# Reshaping a helical minibinder against FliE

A tyrosine near the end of a helix marks this site on FliE, a flagellar hook-basal body complex protein from Sulfurihydrogenibium. Around it run hydrophobic side chains edged with charges, and an 83-residue, three-helix binder lies along them. Every structure here is computed, and every gain, loss or tie is an estimate rather than a measurement.

Target: MKVEGLNTLPLKIDQETQINSQEKQSFADILKNFIQDVNNDLLTAKQVGQDLAVGKVENIQEAMYLIEKADISFKLLTEIRNKALEAYQEIMRMQV

Starting binder: SPADESFARAVKAVASLIDLLKRAAGGRSDEFTRQLDDLDRALDDAEASDDKDEKRDIKRRALRFVRFTLREIVEQFGMDLDD

In silico complex, binder last:
């Protein structure tokens, strides 16, 4: 008697987990991944910039590309943060 | 009216944020783009509506979206003090 009752409970939990995993990537996860990618670009550019300053860069064109990419990504992230703050303020002023 | 103007300003501000997020995603996820478009459409529909319950509901949804976006930026970058 011990085996069949316990197997039923885990199977139901697995089905719910499986369905959620198959049907969609959460909006939260996609946003996290985007912001994480921007952070990685910034960390890469910081390291490349330090290497460039001490003459340790093998491919200067690639180094300048990575620095420019990070600059564009940071400006975009900064603009997103500023627009999110503005949107927050306007929502709080919203009269319904 | 002041209420209509305040609602329109909020819809415009959220739409600007949505546009930036879509540009930032760069086509990396069709699902992300679709969910952003769905929210933008829901905001436009609520702005055109006379249904106050619908307007309150979309205000709550928009607030959750914007607060989540800010929280993720702060958690990854600590930008609450830098800017």
């Amino acid at each position: 008697m011990k085996v069949e009752g316990l197997n039923t409970l885990p199977l139901k939990i697995d089905q719910e987990t499986q369905i959620n995993s198959q049907e969609k990537q959460s909006f939260a996860d996609i946003l996290k991944n985007f912001i994480q990618d921007v952070n990685n670009d910034l960390l890469t550019a910081k390291q490349v910039g330090q290497d460039l300053a001490v003459g340790k860069v093998e491919n200067i064109q690639e180094a300048m590309y990575l620095i420019e990419k990070a600059d564009i990504s940071f400006k975009l992230l900064t603009e997103i943060r500023n627009k999110a703050l503005e949107a927050y303020q306007e929502i709080m002023r919203m009269q319904v | 009216s002041p209420a209509d103007e305040s609602f329109a300003r909020a819809v415009k501000a959220v739409a600007s944020l949505i546009d930036l997020l879509k540009r930032a995603a760069g086509g990396r996820s069709d699902e992300f783009t679709r969910q952003l478009d769905d929210l933008d459409r829901a905001l436009d529909d609520a702005e055109a509506s006379d249904d106050k319950d619908e307007k309150r509901d979309i205000k709550r949804r928009a607030l959750r979206f914007v607060r989540f976006t800010l929280r993720e930026i702060v958690e990854q970058f600590g930008m609450d003090l830098d800017d």

Substitutions are always in the binder, and the residues they touch belong to the target. Each variant is built on the running best and compared with it.

## Alanine 3 to methionine, serine 29 to tyrosine, lysine 59 to phenylalanine

Binder Ala3 grazes Gln95, Ser29 touches Ile30, and Lys59 lies against Ile91 and Met94, hydrogen-bonding to the latter's backbone. The variant ranks worse. Met3 finds no steady partner, Tyr29 hydrogen-bonds to Asp37, and Phe59 keeps only Met94. A rigid ring may suit the target's tail poorly, though the effects cannot be separated.

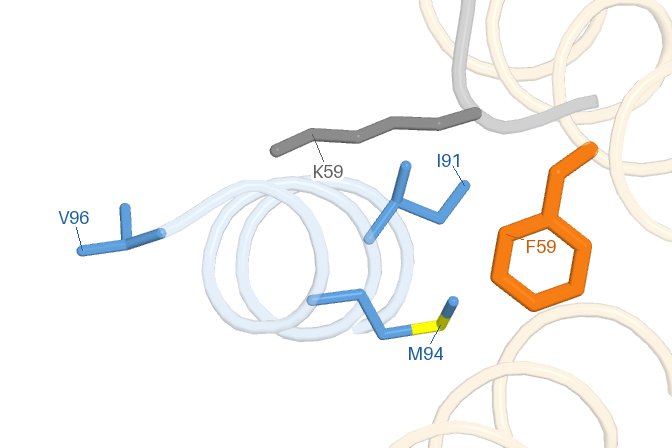
Lysine 59 to phenylalanine beside Ile91, Met94 and Val96, with the old side chain gray, the new orange and target residues blue. In every panel, a dashed line is a polar contact in that particular model; a bond that most other predictions lack is treated as absent in the text.

## Alanine 10 to methionine, leucine 17 to arginine, leucine 70 to alanine

Binder Ala10 meets Glu90, Ile91 and Met94; Leu17 covers Ile80, Lys83 and Ala84; Leu70 touches Ala84 and Leu85. This combination ranks far worse, and the binder cannot be placed with confidence. Forcing a charge onto a hydrophobic patch beside the target's Lys83 is one plausible cause.

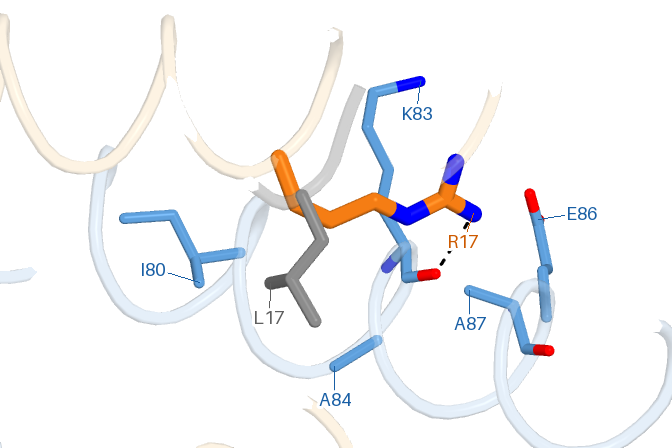
Leucine 17 to arginine near Ile80, Lys83 and Ala84.

## Leucine 20 to isoleucine, arginine 56 to glutamate, aspartate 83 to glutamate

Binder Leu20 rests on Glu79, Ile80 and Lys83, Arg56 touches Val96, and Asp83 has no lasting contact. The substitutions are predicted to be harmless. Ile20 adds Leu76, Glu56 keeps Val96, and Glu83 stays free. Contact with a valine presumably needs no particular charge.

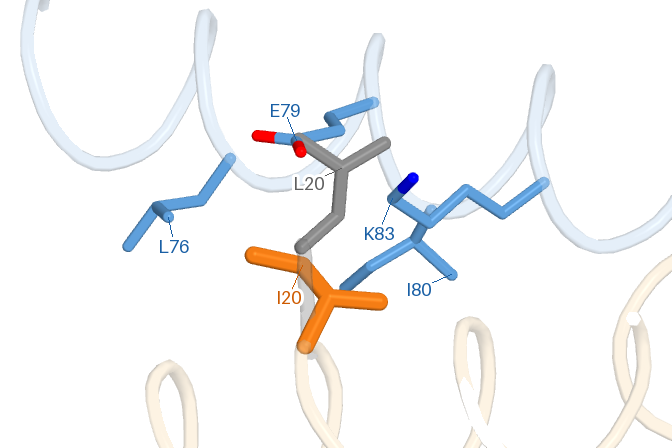
Leucine 20 to isoleucine among Leu76, Glu79, Ile80 and Lys83.

## Leucine 20 to aspartate, alanine 24 to methionine, valine 66 to tyrosine

Binder Leu20 again starts on Glu79, Ile80 and Lys83. Ala24 touches Phe34 and Leu76, while Val66 sits among Ala84, Ala87, Tyr88 and Ile91. The ranking hardly moves, although the binder shifts. Asp20 forms a salt bridge with Lys83 but approaches the like-charged Glu79. Met24 reaches Leu31, Phe34 and Ile80, and Tyr66 retains only Tyr88. Gains and losses may cancel.

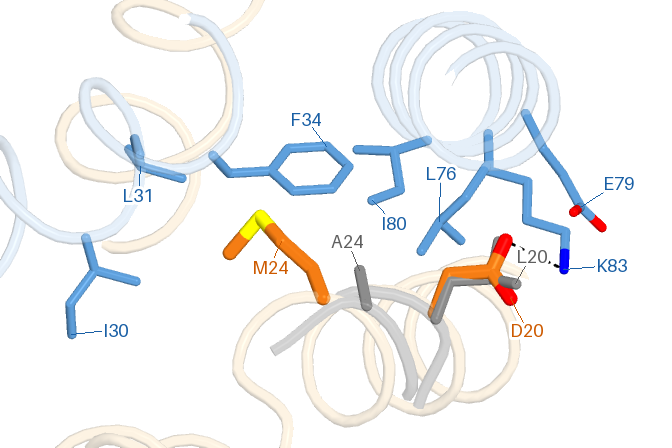
Leucine 20 to aspartate and alanine 24 to methionine near Leu31, Phe34, Glu79 and Lys83.

## Lysine 59 to glutamate, threonine 69 to valine, glutamate 72 to glutamine

Binder Lys59 holds Ile91 and Met94, Thr69 brushes Leu31, Ile80 and Ala84, and Glu72 touches Lys32. The variant ranks about level. Val69 and Gln72 both settle on Leu31. Glu59 keeps Met94 without the backbone hydrogen bond, suggesting that this bond is dispensable.

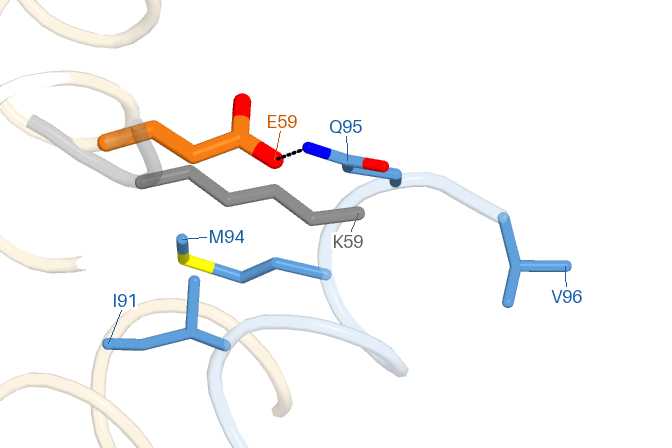
Lysine 59 to glutamate beside Ile91, Met94 and Val96.

## Phenylalanine 68 to glutamate, leucine 70 to lysine, glutamine 76 to glutamate

Binder Phe68 covers Ala28 and Leu31, Leu70 meets Ala84 and Leu85, and Gln76 touches Ile35. Together the changes are predicted to be harmless. Glu68 largely lets go, while Glu76 adds Gln36. Lys70 keeps Ala84, perhaps because its carbon stem partly replaces leucine.

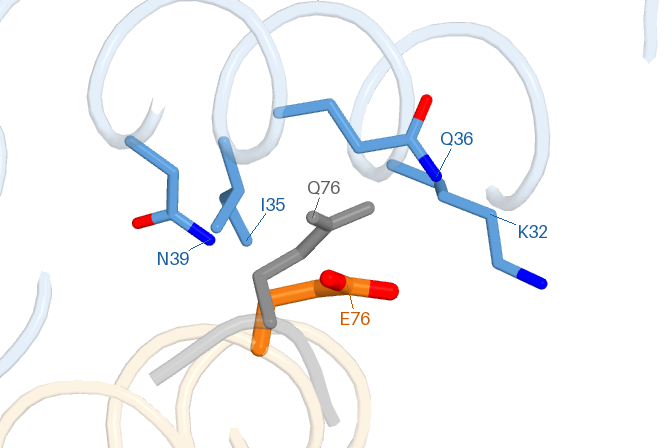
Glutamine 76 to glutamate near Lys32, Ile35 and Gln36.

## Phenylalanine 68 to glutamate

This time only the binder's ring on Ala28 and Leu31 is replaced. The ranking stays much the same. Glu68 just skims Ala28, and binder Glu72 picks up Leu31, so the ring appears to contribute little that cannot be replaced.

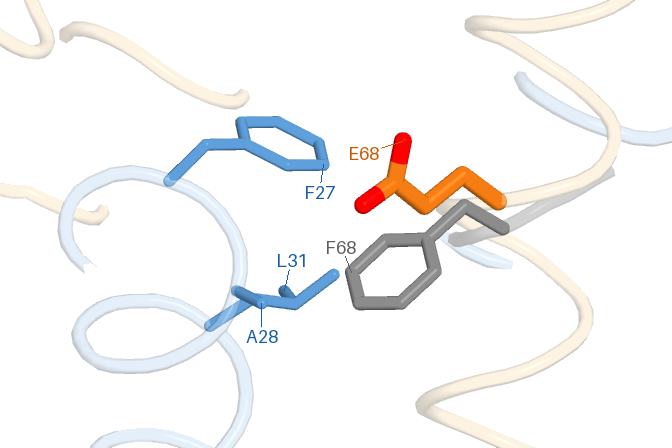
Phenylalanine 68 to glutamate beside Phe27, Ala28 and Leu31.

## Valine 14 to asparagine, leucine 63 to valine, valine 66 to glycine

Binder Val14, Leu63 and Val66 all touch Ile91; the last two also meet Tyr88. The result ranks far worse. Asn14 and Gly66 scarcely reach the target, and Val63 keeps Ile91 and Met92 but loses Tyr88. The hydrophobic cluster probably hollows out, and glycine may also weaken the binder's helix.

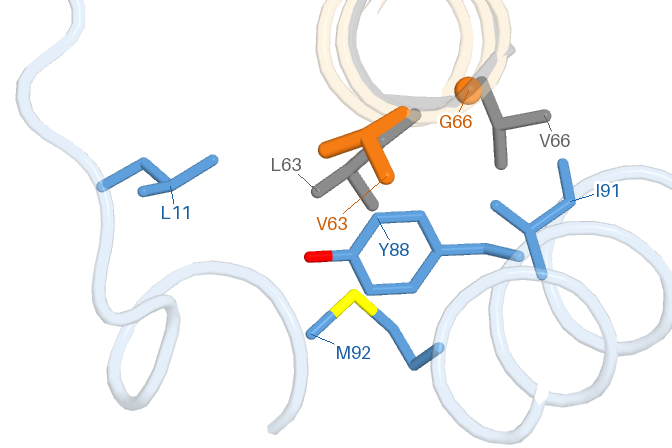
Leucine 63 to valine and valine 66 to glycine near Tyr88, Ile91 and Met92, with the old binder overlaid on the new pose.

## Phenylalanine 68 to glutamate, isoleucine 73 to leucine, glutamine 76 to glutamate

Binder Phe68 lies on Ala28 and Leu31, Ile73 on Leu77 and Arg81, and Gln76 on Ile35. No clear change in rank follows. Glu68 makes only glancing contact, Leu73 adds Ile35 and Ile80, and Glu76 gains a salt bridge to Lys32 and a hydrogen bond to Gln36. Losses elsewhere, including binder Arg67 leaving Tyr88, may offset these gains.

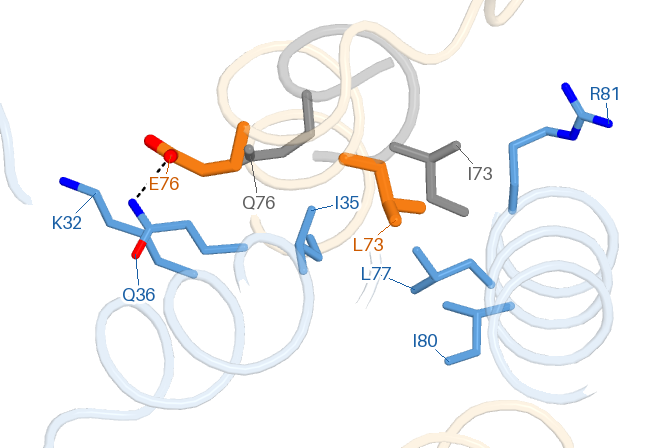
Isoleucine 73 to leucine and glutamine 76 to glutamate near Lys32, Gln36, Leu77 and Ile80.

## Glutamine 76 to glutamate

Binder Gln76, which touches Ile35, now changes alone. The variant ranks better and becomes the running best. Glu76 keeps Ile35, lies against Lys32 and hydrogen-bonds to Gln36. A carboxylate plausibly suits this polar, positively charged edge. Both earlier variants carrying it also had Glu68, so companion substitutions may have masked the benefit.

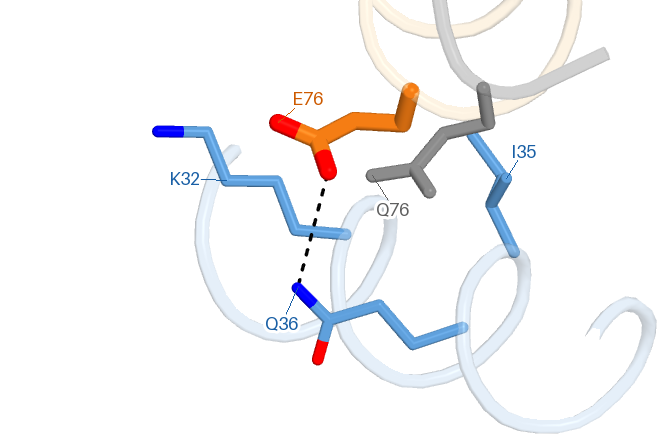
Glutamine 76 to glutamate with Lys32, Ile35 and Gln36.

## Glutamate 31 to tyrosine, lysine 59 to leucine, isoleucine 73 to methionine

Binder Glu31 has no steady partner, Lys59 holds Ile91 and Met94, and Ile73 now spans Ile35, Leu77, Ile80 and Arg81. The trio is predicted to be harmless. Tyr31 grazes Ile19 and Glu23, Leu59 meets Met94 and Val96, and Met73 loses only Ile35. One hydrophobic chain seems to stand in for another at 73.

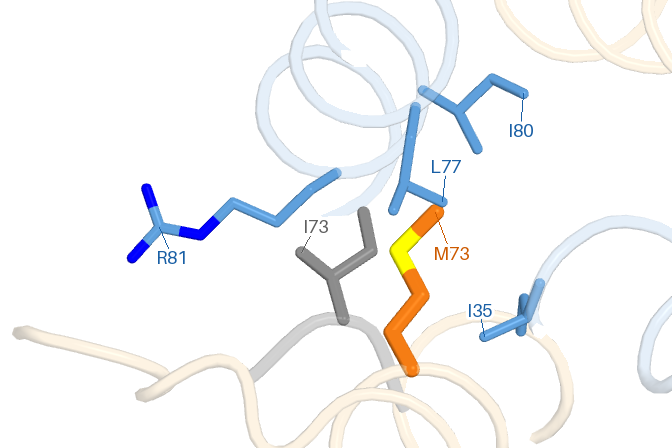
Isoleucine 73 to methionine among Ile35, Leu77, Ile80 and Arg81.

## Leucine 20 to valine, alanine 25 to valine, isoleucine 73 to leucine

Binder Leu20 rests on Glu79, Ile80 and Lys83, Ala25 brushes Ile30, and Ile73 spans Ile35, Leu77, Ile80 and Arg81. These substitutions are predicted to be helpful, and all are carried forward. Val20 keeps the same partners, Leu73 drops Ile35, and Val25 engages Ile30 and Phe34. That added hydrophobic packing is a reasonable explanation, though it is never tested alone.

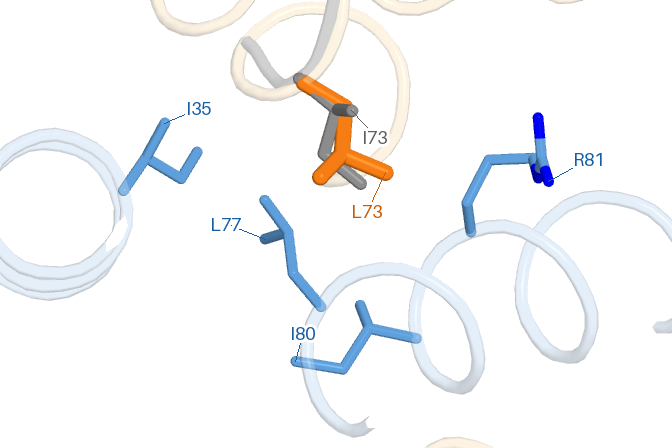
Isoleucine 73 to leucine among Ile35, Leu77, Ile80 and Arg81.

## Valine 14 to isoleucine, leucine 21 to phenylalanine, glutamate 76 to leucine

Binder Val14 touches Ile91, Leu21 touches Ile80, and Glu76 lies against Lys32 and Ile35. The set is predicted to be harmful. Ile14 keeps Ile91, Phe21 adds Leu31 and Phe34, and Leu76 trades Lys32 for Gln36. Removing the helpful carboxylate may matter, as may crowding, since binder Val25 loses Ile30.

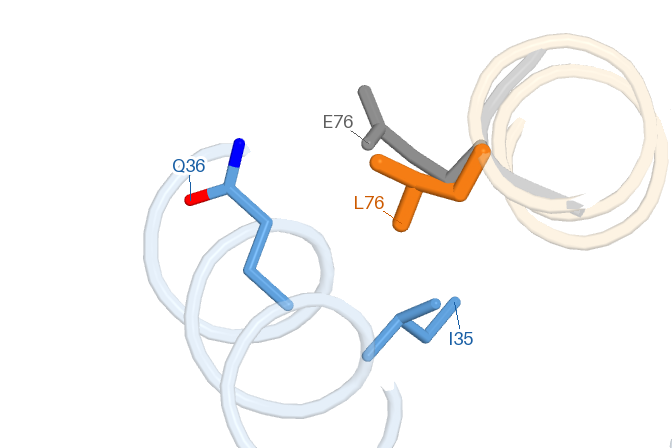
Glutamate 76 to leucine beside Ile35 and Gln36, with the old binder overlaid on the new pose.

## Alanine 13 to leucine, valine 66 to lysine, glutamate 72 to lysine

Binder Ala13 faces Glu86, Ala87 and Glu90, Val66 sits among Ala84, Ala87, Tyr88 and Ile91, and Glu72 touches Leu31. This variant ranks far worse. Leu13 keeps its partners, Lys72 moves to Ala28, and Lys66 retains only Ile91. A charge in that hydrophobic cluster is the likeliest problem, since the variant with uncharged tyrosine there held its rank.

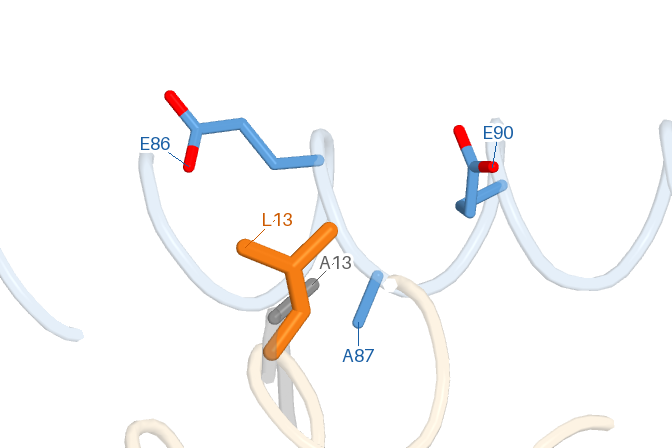
Alanine 13 to leucine facing Glu86, Ala87 and Glu90.

## Phenylalanine 7 to methionine, serine 29 to tyrosine, phenylalanine 68 to valine

Binder Phe7 covers Met94 and Val96, Ser29 touches Ile30, and Phe68 now meets Lys24. The ranking is essentially unchanged. Met7 keeps Met94, Tyr29 stays on Ile30, and Val68 touches Phe27 and Ala28. These positions appear forgiving.

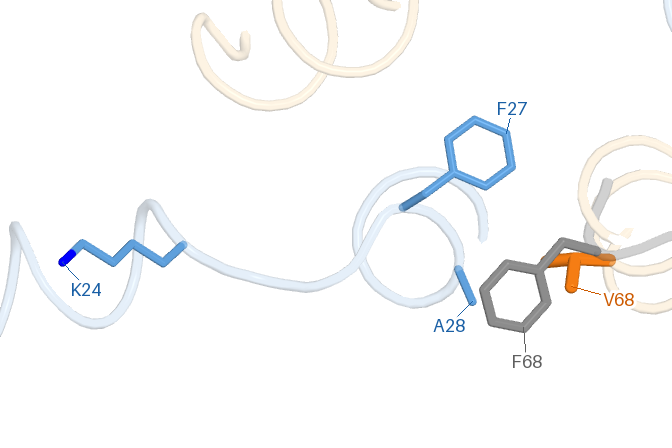
Phenylalanine 68 to valine near Lys24, Phe27 and Ala28.

## Alanine 15 to serine, glutamate 31 to serine, phenylalanine 32 to valine

Binder Ala15 and Glu31 lack steady contacts, while Phe32 lies on Phe27 and Ile30. The variant ranks better and takes over as the running best. Neither serine engages the target, and Val32 keeps both partners. Binder Leu21 gains Phe27 and Arg28 hydrogen-bonds to Asn33. The smaller side chain may let the surfaces settle together, but the contacts give no clear explanation.

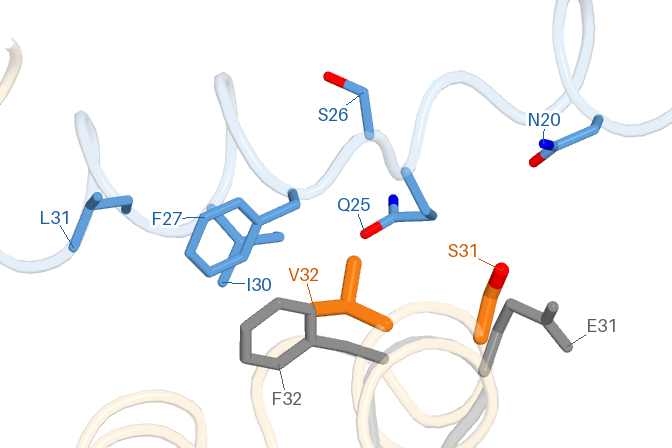
Phenylalanine 32 to valine and glutamate 31 to serine near Ser26, Phe27 and Ile30.

## Alanine 10 to leucine, lysine 55 to threonine, phenylalanine 77 to tryptophan

Binder Ala10 touches Glu90 and Met94, Lys55 meets Val96, and Phe77 nestles among Ile35, Asn39, Leu42, Phe74 and Leu77. The changes are predicted to be harmful. Leu10 swaps Glu90 for Ile91, and Thr55 loses contact. Trp77 abandons Ile35, Asn39 and Leu42 for Thr78 and Arg81. Both enlarged side chains may be too bulky.

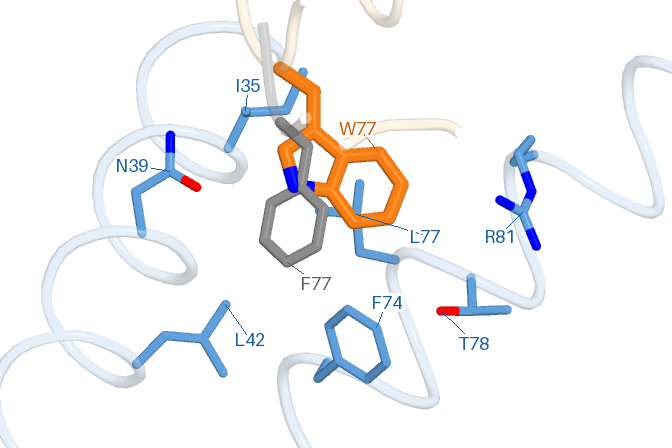
Phenylalanine 77 to tryptophan among Ile35, Leu42, Phe74, Leu77 and Arg81.

## What the target wants

The best design overall ranks far better than the start, with a confidently predicted interface. It carries Ser15, Val20, Val25, Ser31, Val32, Leu73 and Glu76.

Final binder: SPADESFARAVKAVSSLIDVLKRAVGGRSDSVTRQLDDLDRALDDAEASDDKDEKRDIKRRALRFVRFTLRELVEEFGMDLDD

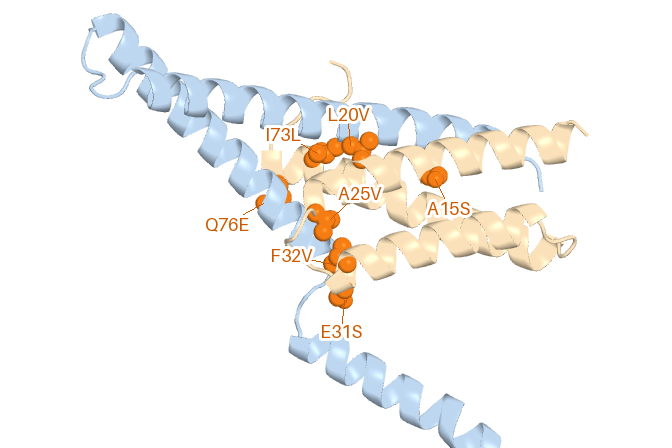
The final complex, with the target pale blue, the binder pale orange and substituted side chains as orange spheres.

The predictions favor a continuous hydrophobic face. Binder Val14, Leu63 and Val66 surround the target's Ile91, with the last two also on Tyr88. Binder Leu17 covers Ala84, while Leu73 and Phe77 engage the target's Leu77 and its neighbors. Modest aliphatic side chains at binder positions 25 and 32 suit the patch around the target's Phe27 and Ile30.

At the edge, the predictions favor glutamate at binder position 76, beside the target's Lys32, the only gain traced to a single substitution. Binder positions 20 and 68 accept varied chemistry.

They disfavor charge at binder positions 17 and 66, stripping side chains away from Tyr88 and Ile91, and added bulk at binder positions 10 and 77. Each of those warnings is inferred from variants with several substitutions.